Student: Which surface of the target, the UPF0102 protein KBB46_00415 from the Patescibacteria group, does this nanobody cover?

Tutor: It covers one face of a helix and the neighbouring strands and loops, a patch of hydrophobic side chains mixed with charged and polar groups. All structures and binding outcomes here are computed, not measured.

Student: The target sequence is: MAKHNEVGKIGEGIAKEFLMGKGFIFVSANYRKPYGEIDLIFKDISNKYVFIEVKSVSWETPTTGNPSVSHETPHPEENIHPQKIQRLKRVIQTYLVSHEIVGDWQFDVIAVFLDQKNQNAKIRHLKNIILET

The starting nanobody, numbered sequentially like the target rather than by an antibody scheme, is: EVQLVESGGGLVQPGGSLRLSCAASGFTISDAAMSWVRQAPGKGLEWIGRITLHGFKLYNPSLESLVTISRDNSKNTLYLQMNSLRAEDTATYYCARFDPRGTEASDDVYDYWGQGTTVTVSS

Backbone model:
């Protein structure tokens, strides 16, 4: 059975492959400062910087194969803690200043749902998440 | 030398099913992430799905109920099963090997492509 850190690494790899397959340009992974970390940094097809938080979740496909409202996919991306939001804002600002980026940028969340039993993955890509309140 | 050869395309009626094959040579198919991509006449490329390096299958959400990707490592072959086909599924279907080093200014995230196999859905 994979440890929690290994599930996170698999999820980040899948998210990276997903974005590259959509034509995004990979810039960096795991940009870390004492006060926060950015999981992935990409440029979209318009050359806009996209800062990405990856959330990996172990998930089992429902036995019936019919996802009812009671089996809806979890929404882990909707519950980013306010302190995490502040850390993300700070580390993103650090990256922008350090690389002299003056154009538009956005923050996205990619939730990766891993069904290890059936070897299926699903991605929910939430674009342009506002890091204010 | 790396080669990818698609087969199994043809004419099929709406509502029908088809299984496409992609025979790989020059590498072990389980050692690479592989994608199916299609191009309808006069349109751009549309990603269908991928089998990742760790063996997970990931699909374009608009197609995920209609397609299934699988592979047979003993035959070094990737498959695309398509069901409930519609006229808009008429396209040339390609398999492609994902380049894990793909970055920078290059637009090509796939280092090897097959020649494609054509599927025509017509009543």
């Amino acid at each position: 059975m994979a440890k929690h850190n290994e599930v996170g690494k698999i999820g980040e790899g899948i998210a990276k492959e997903f974005l590259m397959g959509k034509g995004f340009i990979f810039v960096s992974a795991n940009y870390r400062k004492p006060y926060g970390e950015i999981d992935l940094i990409f440029k979209d097809i318009s050359n806009k910087y996209v800062f990405i938080e990856v959330k990996s979740v172990s998930w089992e496909t429902p036995t019936t194969g019919n996802p009812s409202v009671s089996h809806e996919t979890p929404h882990p991306e909707e519950n980013i803690h306010p302190q995490k939001i502040q850390r993300l804002k700070r580390v993103i600002q650090t990256y922008l200043v350090s690389h002299e980026i003056v154009g538009d940028w956005q923050f996205d969340v990619i939730a990766v749902f891993l069904d290890q039993k059936n070897q299926n993955a699903k991605i929910r890509h939430l674009k342009n998440i506002i890091l204010e309140t | 030398e790396v080669q990818l050869v698609e087969s199994g395309g043809g004419l099929v009626q709406p509502g029908g099913s088809l299984r496409l094959s992609c025979a790989a040579s020059g590498f072990t198919i389980s050692d690479a992430a592989m994608s199916w991509v299609r191009q309808a006449p006069g349109k751009g490329l549309e990603w269908i799905g991928r089998i990742t390096l760790h063996g997970f299958k990931l699909y374009n959400p608009s197609l995920e109920s209609l397609v299934t990707i699988s592979r047979d490592n003993s035959k070094n072959t990737l498959y695309l099963q398509m069901n409930s086909l519609r006229a808009e599924d008429t396209a040339t279907y390609y398999c492609a090997r994902f380049d894990p080093r793909g970055t920078e200014a290059s637009d090509d995230v796939y280092d090897y492509w097959g020649q494609g196999t054509t599927v025509t859905v017509s009543s």

What holds them together?

Tutor: In CDR2, F56 lies between the target's helix and strands, L58 sits nearby, and K57 pairs its backbone with target Q119 and A121. Framework E64 forms a salt bridge with target K122, while F98 and V109 of CDR3 rest on target M20. Each mutant is compared with the parent sequence, meaning the best design so far.

Student: Where does the F56->P/L58->Q/G102->A mutant land relative to the parent sequence?

Tutor: Below it in predicted binding. In the parent sequence, F56 contacts target residues including I10, I14 and L114, and L58 meets target F18, A121, K122 and I123, while G102 in CDR3 only grazes the surface. The mutant cannot be placed reliably. Losing two hydrophobic anchors is a plausible cause, but the changes are not separated.

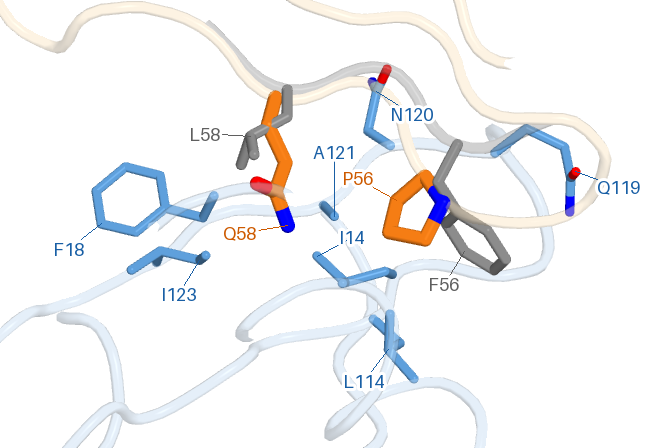
F56->P/L58->Q laid onto the parent sequence's pose near target I14, F18, L114 and I123, with old side chains gray, new ones orange and target residues blue. Throughout, dashed lines are the polar contacts of just the one model drawn; the discussion ignores those that don't recur across predictions.

Student: Does H54->Y make the nanobody a weaker binder?

Tutor: No, a far stronger one by prediction, and the change is kept. This CDR2 histidine touches only target I10, whereas tyrosine also reaches G13 and I14. Nearby, binder T52 and L53 engage target E17 as binder R50 lets go. The gain may reflect this resettling of the loop as much as the ring itself.

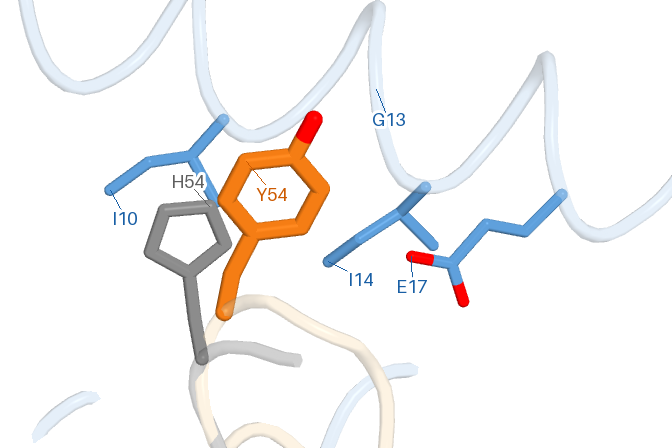
H54->Y beside target I10, G13, I14 and E17.

Student: How does F98->Y look for binding?

Tutor: Poor; predicted binding deteriorates sharply. Phenylalanine lies against target E17 and M20, and tyrosine keeps only M20. The added hydroxyl probably fits badly in a close, partly buried space.

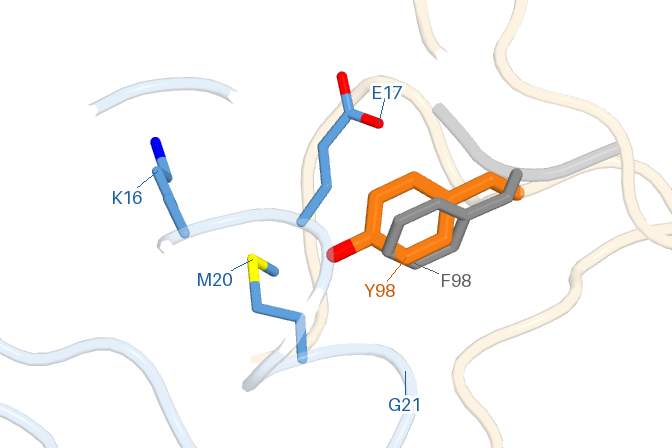
F98->Y beside target K16, E17, M20 and G21.

Student: Where does G102->R land?

Tutor: On par in the predictions, so the parent sequence stays. Glycine has no steady contact, while arginine hydrogen-bonds to the backbone of target M20, G23 and F24 and leans on I25. Binder V109 loses target M20, however, which may offset the new bonds.

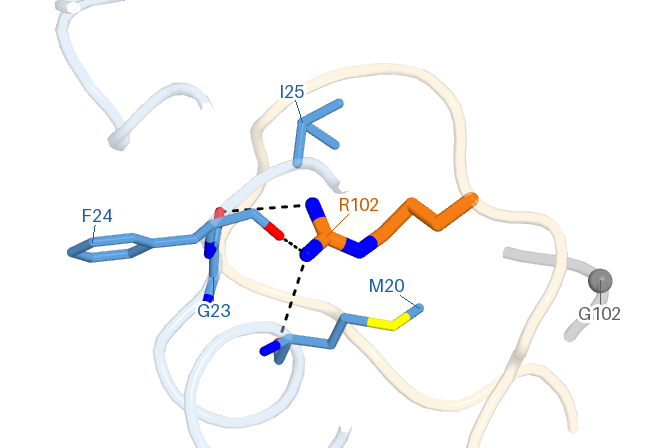
G102->R near target M20, G23, F24 and I25, with the old binder laid onto the new pose.

Student: Does D99->N/G102->R weaken binding?

Tutor: No, modelled binding strengthens, and both changes carry forward. R102 again bonds to the backbone of target G23 and F24. Since arginine alone is neutral, the neighbouring CDR3 change appears to make the difference, at least alongside it. N99 only brushes target M20 and D99 has no steady contact, so removing a negative charge may help indirectly.

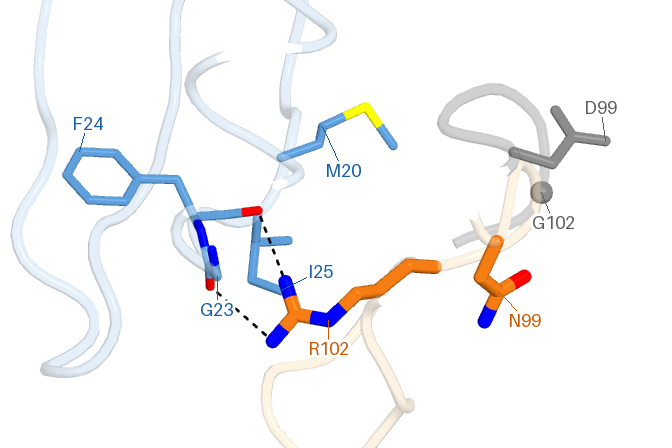
D99->N/G102->R near target M20, G23, F24 and I25, with the old binder laid onto the new pose.

Student: How does G55->L/R102->I look?

Tutor: Poor, with a large predicted loss. I102 touches target M20 but cannot make arginine's side-chain hydrogen bonds. Binder position 55 in CDR2 skims target Q119 either way, yet nearby K57 loses its bond to target N118. Leucine may strain a turn that suits glycine, though either change could be responsible.

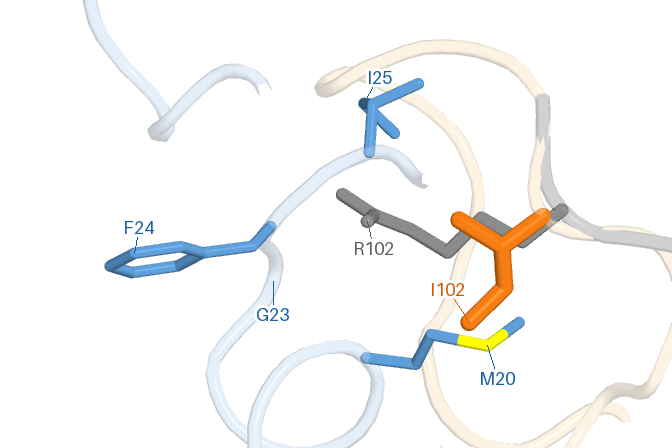
R102->I beside target M20, G23, F24 and I25.

Student: Where does T52->A fall relative to the parent sequence?

Tutor: Far below it, as computed. This CDR2 threonine nestles against target I14 and E17, which alanine scarcely reaches. Binder Y54 also loses target G13 and I14, suggesting that threonine helps seat the loop on the helix.

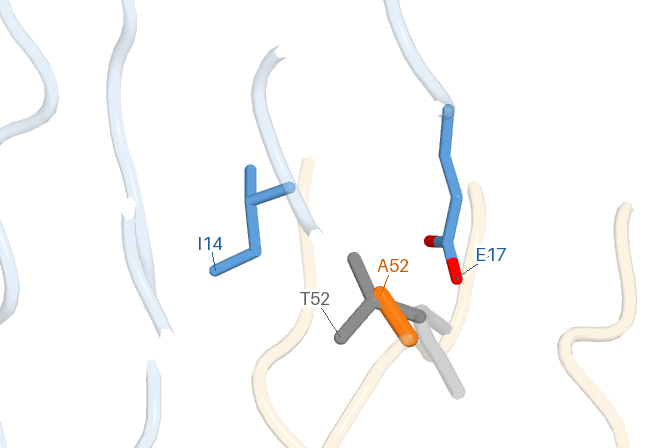
T52->A beside target I14 and E17.

Student: Does K57->R make a weaker binder?

Tutor: No, expected binding is about unchanged, and lysine stays. Both residues bond to the backbone of target N118, Q119 and A121. Much of that is backbone pairing, which either side chain can support.

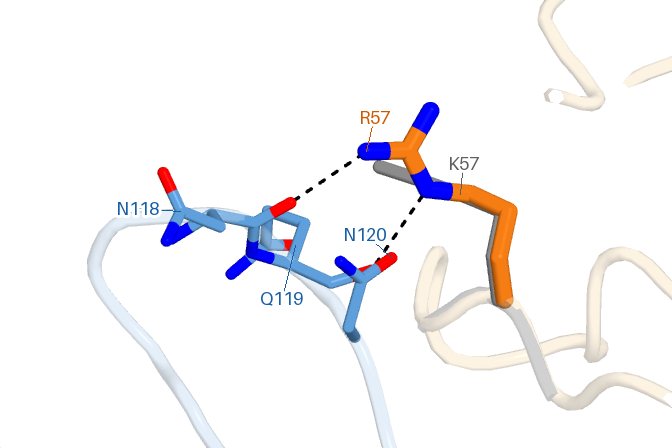
K57->R beside target N118, Q119 and N120.

Student: How does P100->L look for binding?

Tutor: Promising: predicted binding improves, and L100 joins the parent sequence. Proline makes no lasting contact and leucine only grazes target M20, so the contacts do not explain much. Removing proline's constraint may let CDR3 settle more comfortably.

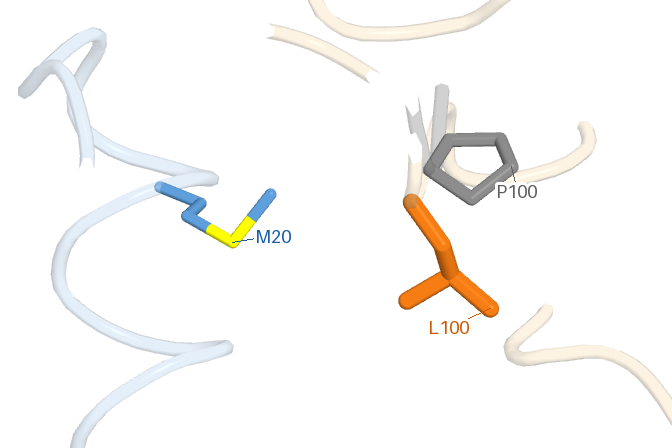
P100->L beside target M20.

Student: With L100 in place, where does K57->R land?

Tutor: On par again by prediction, so it is not kept. The backbone pairing and the bond to target N118 persist, while another bond to target Q119 gives way to packing.

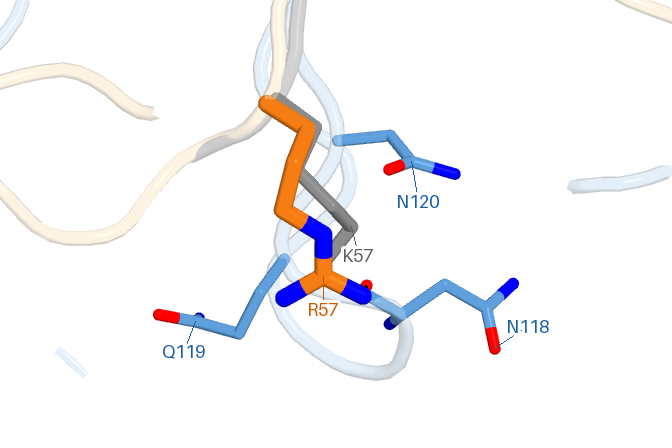
K57->R near target N118, Q119 and N120.

Student: Does E104->G weaken binding?

Tutor: No, computed binding is much the same, and glutamate stays. Either residue at this CDR3 position hardly reaches target I25, so there seems to be little to lose.

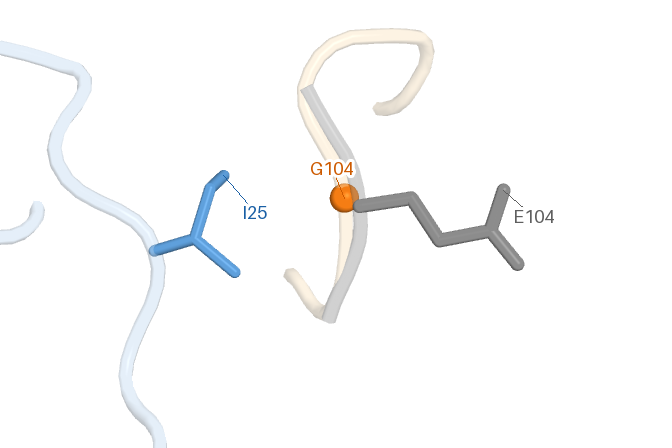
E104->G beside target I25.

Student: How does L53->H look?

Tutor: Poor; modelled binding falls steeply. The backbone bond from this CDR2 position to target E17 survives, but binder T52 loses target I14 and E17, and binder Y54 loses I14. Binder L100 gains contact with E17 without rescuing the mutant. Leucine probably helps position its neighbours in a way the more polar histidine does not.

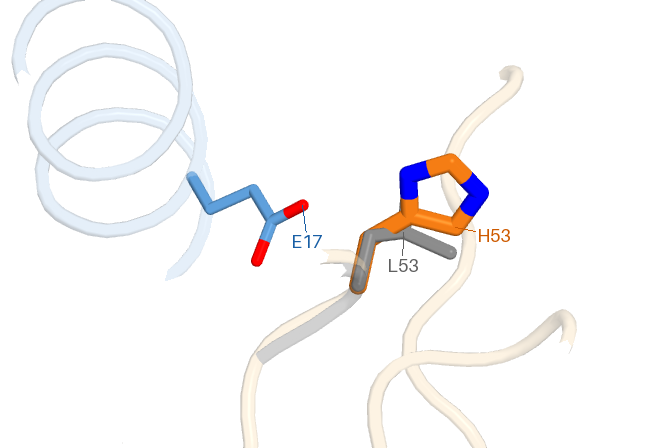
L53->H beside target E17.

Student: Where does A33->V/Y54->K/R102->M land?

Tutor: Far below the parent sequence in the predictions, with no dependable bound structure. The changes remove the ring lying on target I10, G13 and I14, remove the group bonding to target G23 and F24, and add bulk in CDR1 beside target E17. Any of these could contribute.

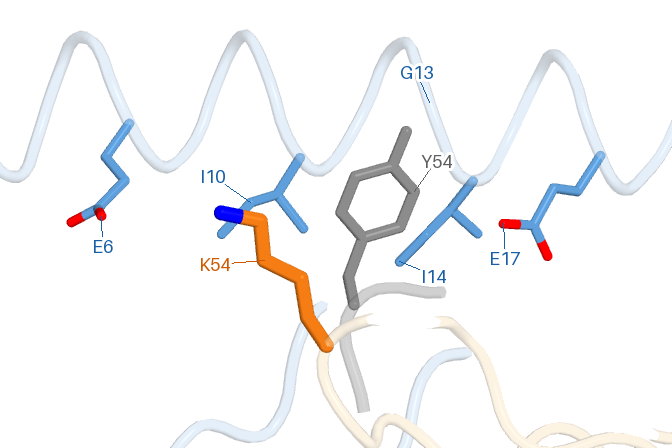
Y54->K laid onto the parent sequence's pose near target E6, I10, G13, I14 and E17.

Student: Does Y54->V/Y59->Q/R102->K make a weaker binder?

Tutor: Yes, it is predicted to be weaker. V54 keeps only target I14 of tyrosine's contacts, and Q59 in CDR2 loses a faint touch on target N120. K102 rests on target G23 and I25 without arginine's hydrogen bonds, so positive charge alone does not seem to reproduce them. No single change can be blamed.

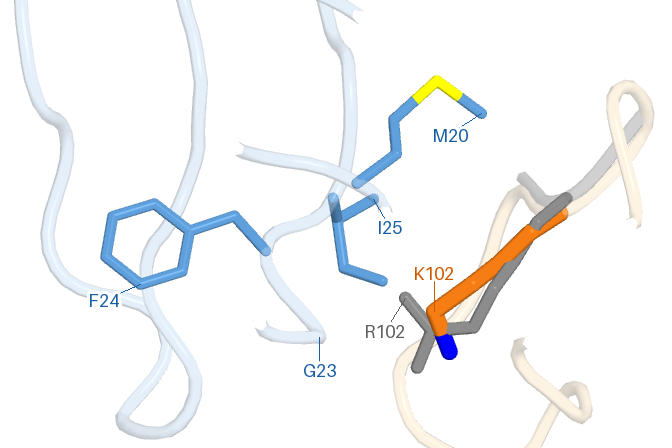
R102->K beside target M20, G23, F24 and I25.

Student: How does T52->R/F98->S/R102->I look for binding?

Tutor: Poor; expected binding drops greatly, and the mutant's placement is uncertain. Arginine may crowd threonine's spot against target I14 and E17, serine lacks the ring that covers target E17, M20 and G21, and isoleucine cannot replace the bonds to target G23 and F24. Their separate costs are unknown.

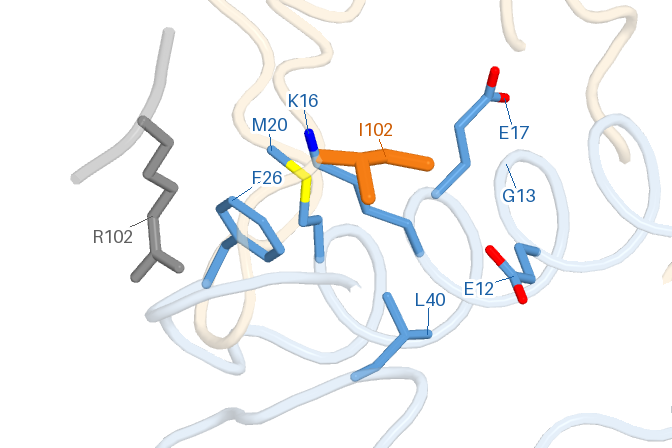
R102->I laid onto the parent sequence's pose, with target residues including K16, E17, M20 and F26.

Student: Where does A33->S/F98->L/A105->S land?

Tutor: Above the parent sequence in predicted binding, and all three carry forward. S33 hydrogen-bonds to target E17, which alanine only skims. L98 keeps target E17 and M20 while giving up G21, and position 105 in CDR3 stays at the fringe of target I25. Binder L53 and L58 also gain packing against target E17 and F18, respectively. A hydroxyl suits the carboxylate, but the credit belongs to the set.

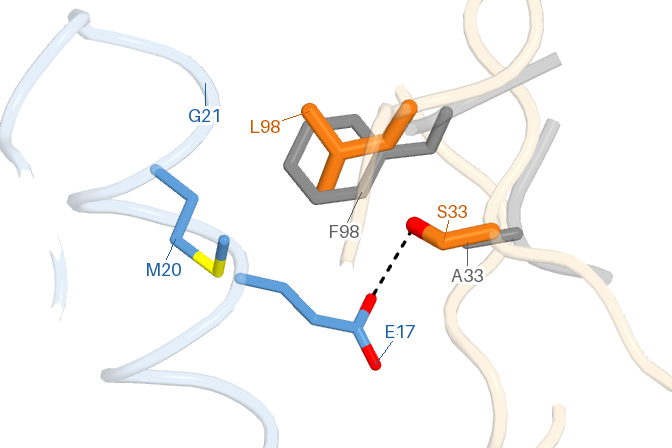
A33->S/F98->L beside target E17, M20 and G21.

Student: Does L98->F/L100->W weaken binding?

Tutor: Yes, modelled binding is weaker. F98 regains target G21, and W100 presses on target K16 and E17, whereas L100 makes only glancing contact. Binder L53 loses its packing on E17, so two large rings may crowd this stretch of helix despite the added contacts.

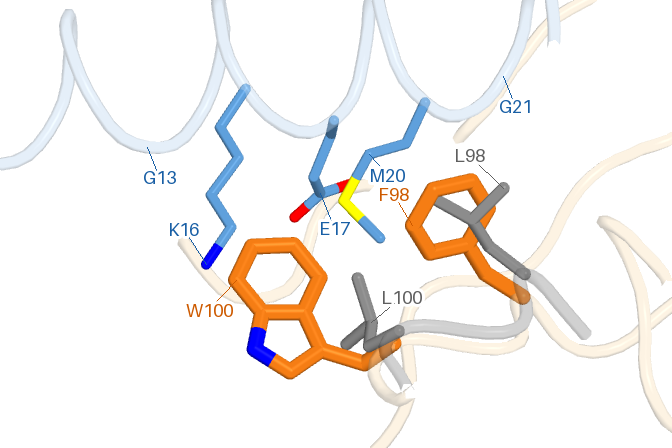
L98->F/L100->W beside target K16, E17, M20 and G21.

Student: How does Y54->N look?

Tutor: Unremarkable, with predicted binding about unchanged, so tyrosine stays. Asparagine keeps target I10 and loses G13 and I14. Tyrosine's wider packing therefore seems dispensable in this background, and contacts alone do not explain its large advantage over histidine.

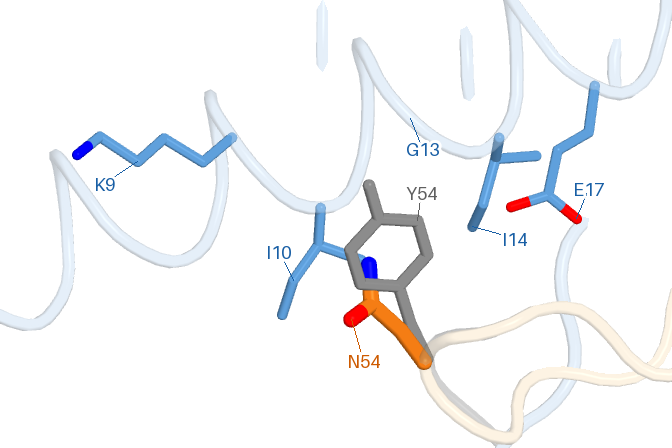
Y54->N beside target K9, I10, G13, I14 and E17.

Student: Which design ranks highest overall?

Tutor: The one carrying A33->S/H54->Y/F98->L/D99->N/P100->L/G102->R/A105->S. It is predicted to bind far better than the start, with a confidently modelled interface. Its sequence is: EVQLVESGGGLVQPGGSLRLSCAASGFTISDASMSWVRQAPGKGLEWIGRITLYGFKLYNPSLESLVTISRDNSKNTLYLQMNSLRAEDTATYYCARLNLRRTESSDDVYDYWGQGTTVTVSS

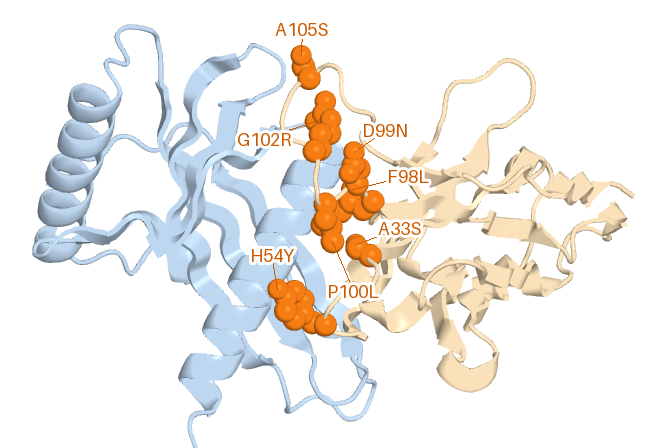
The whole final complex, with the target pale blue, the binder pale orange and side chains that differ from the start as orange spheres.

Student: What does this target want from a binder?

Tutor: The predictions favor a CDR2 with hydrophobic F56 and L58 spanning the target's helix and strands, and with T52 and L53 seating the loop by target I14 and E17. Binder position 57 pairs through its backbone and takes lysine or arginine. Position 54 does well with tyrosine, or with asparagine in the final background. Binder E64 supplies a salt bridge to target K122, though no mutant tests it.

They also favor designs that offer target E17 hydrogen bonds, from binder S33 and the L53 backbone. In CDR3, the preferred combination is a nonpolar residue at 98 against target M20, asparagine at 99, leucine at 100, and arginine at 102 reaching the backbone of target G23 and F24.

The clearest things to avoid in the binder are alanine at 52, histidine at 53 or 54, and tyrosine at 98. Combined changes also argue against replacing both 56 and 58, or placing large rings at both 98 and 100. Extra contacts do not reliably improve predicted binding, particularly when they displace existing ones.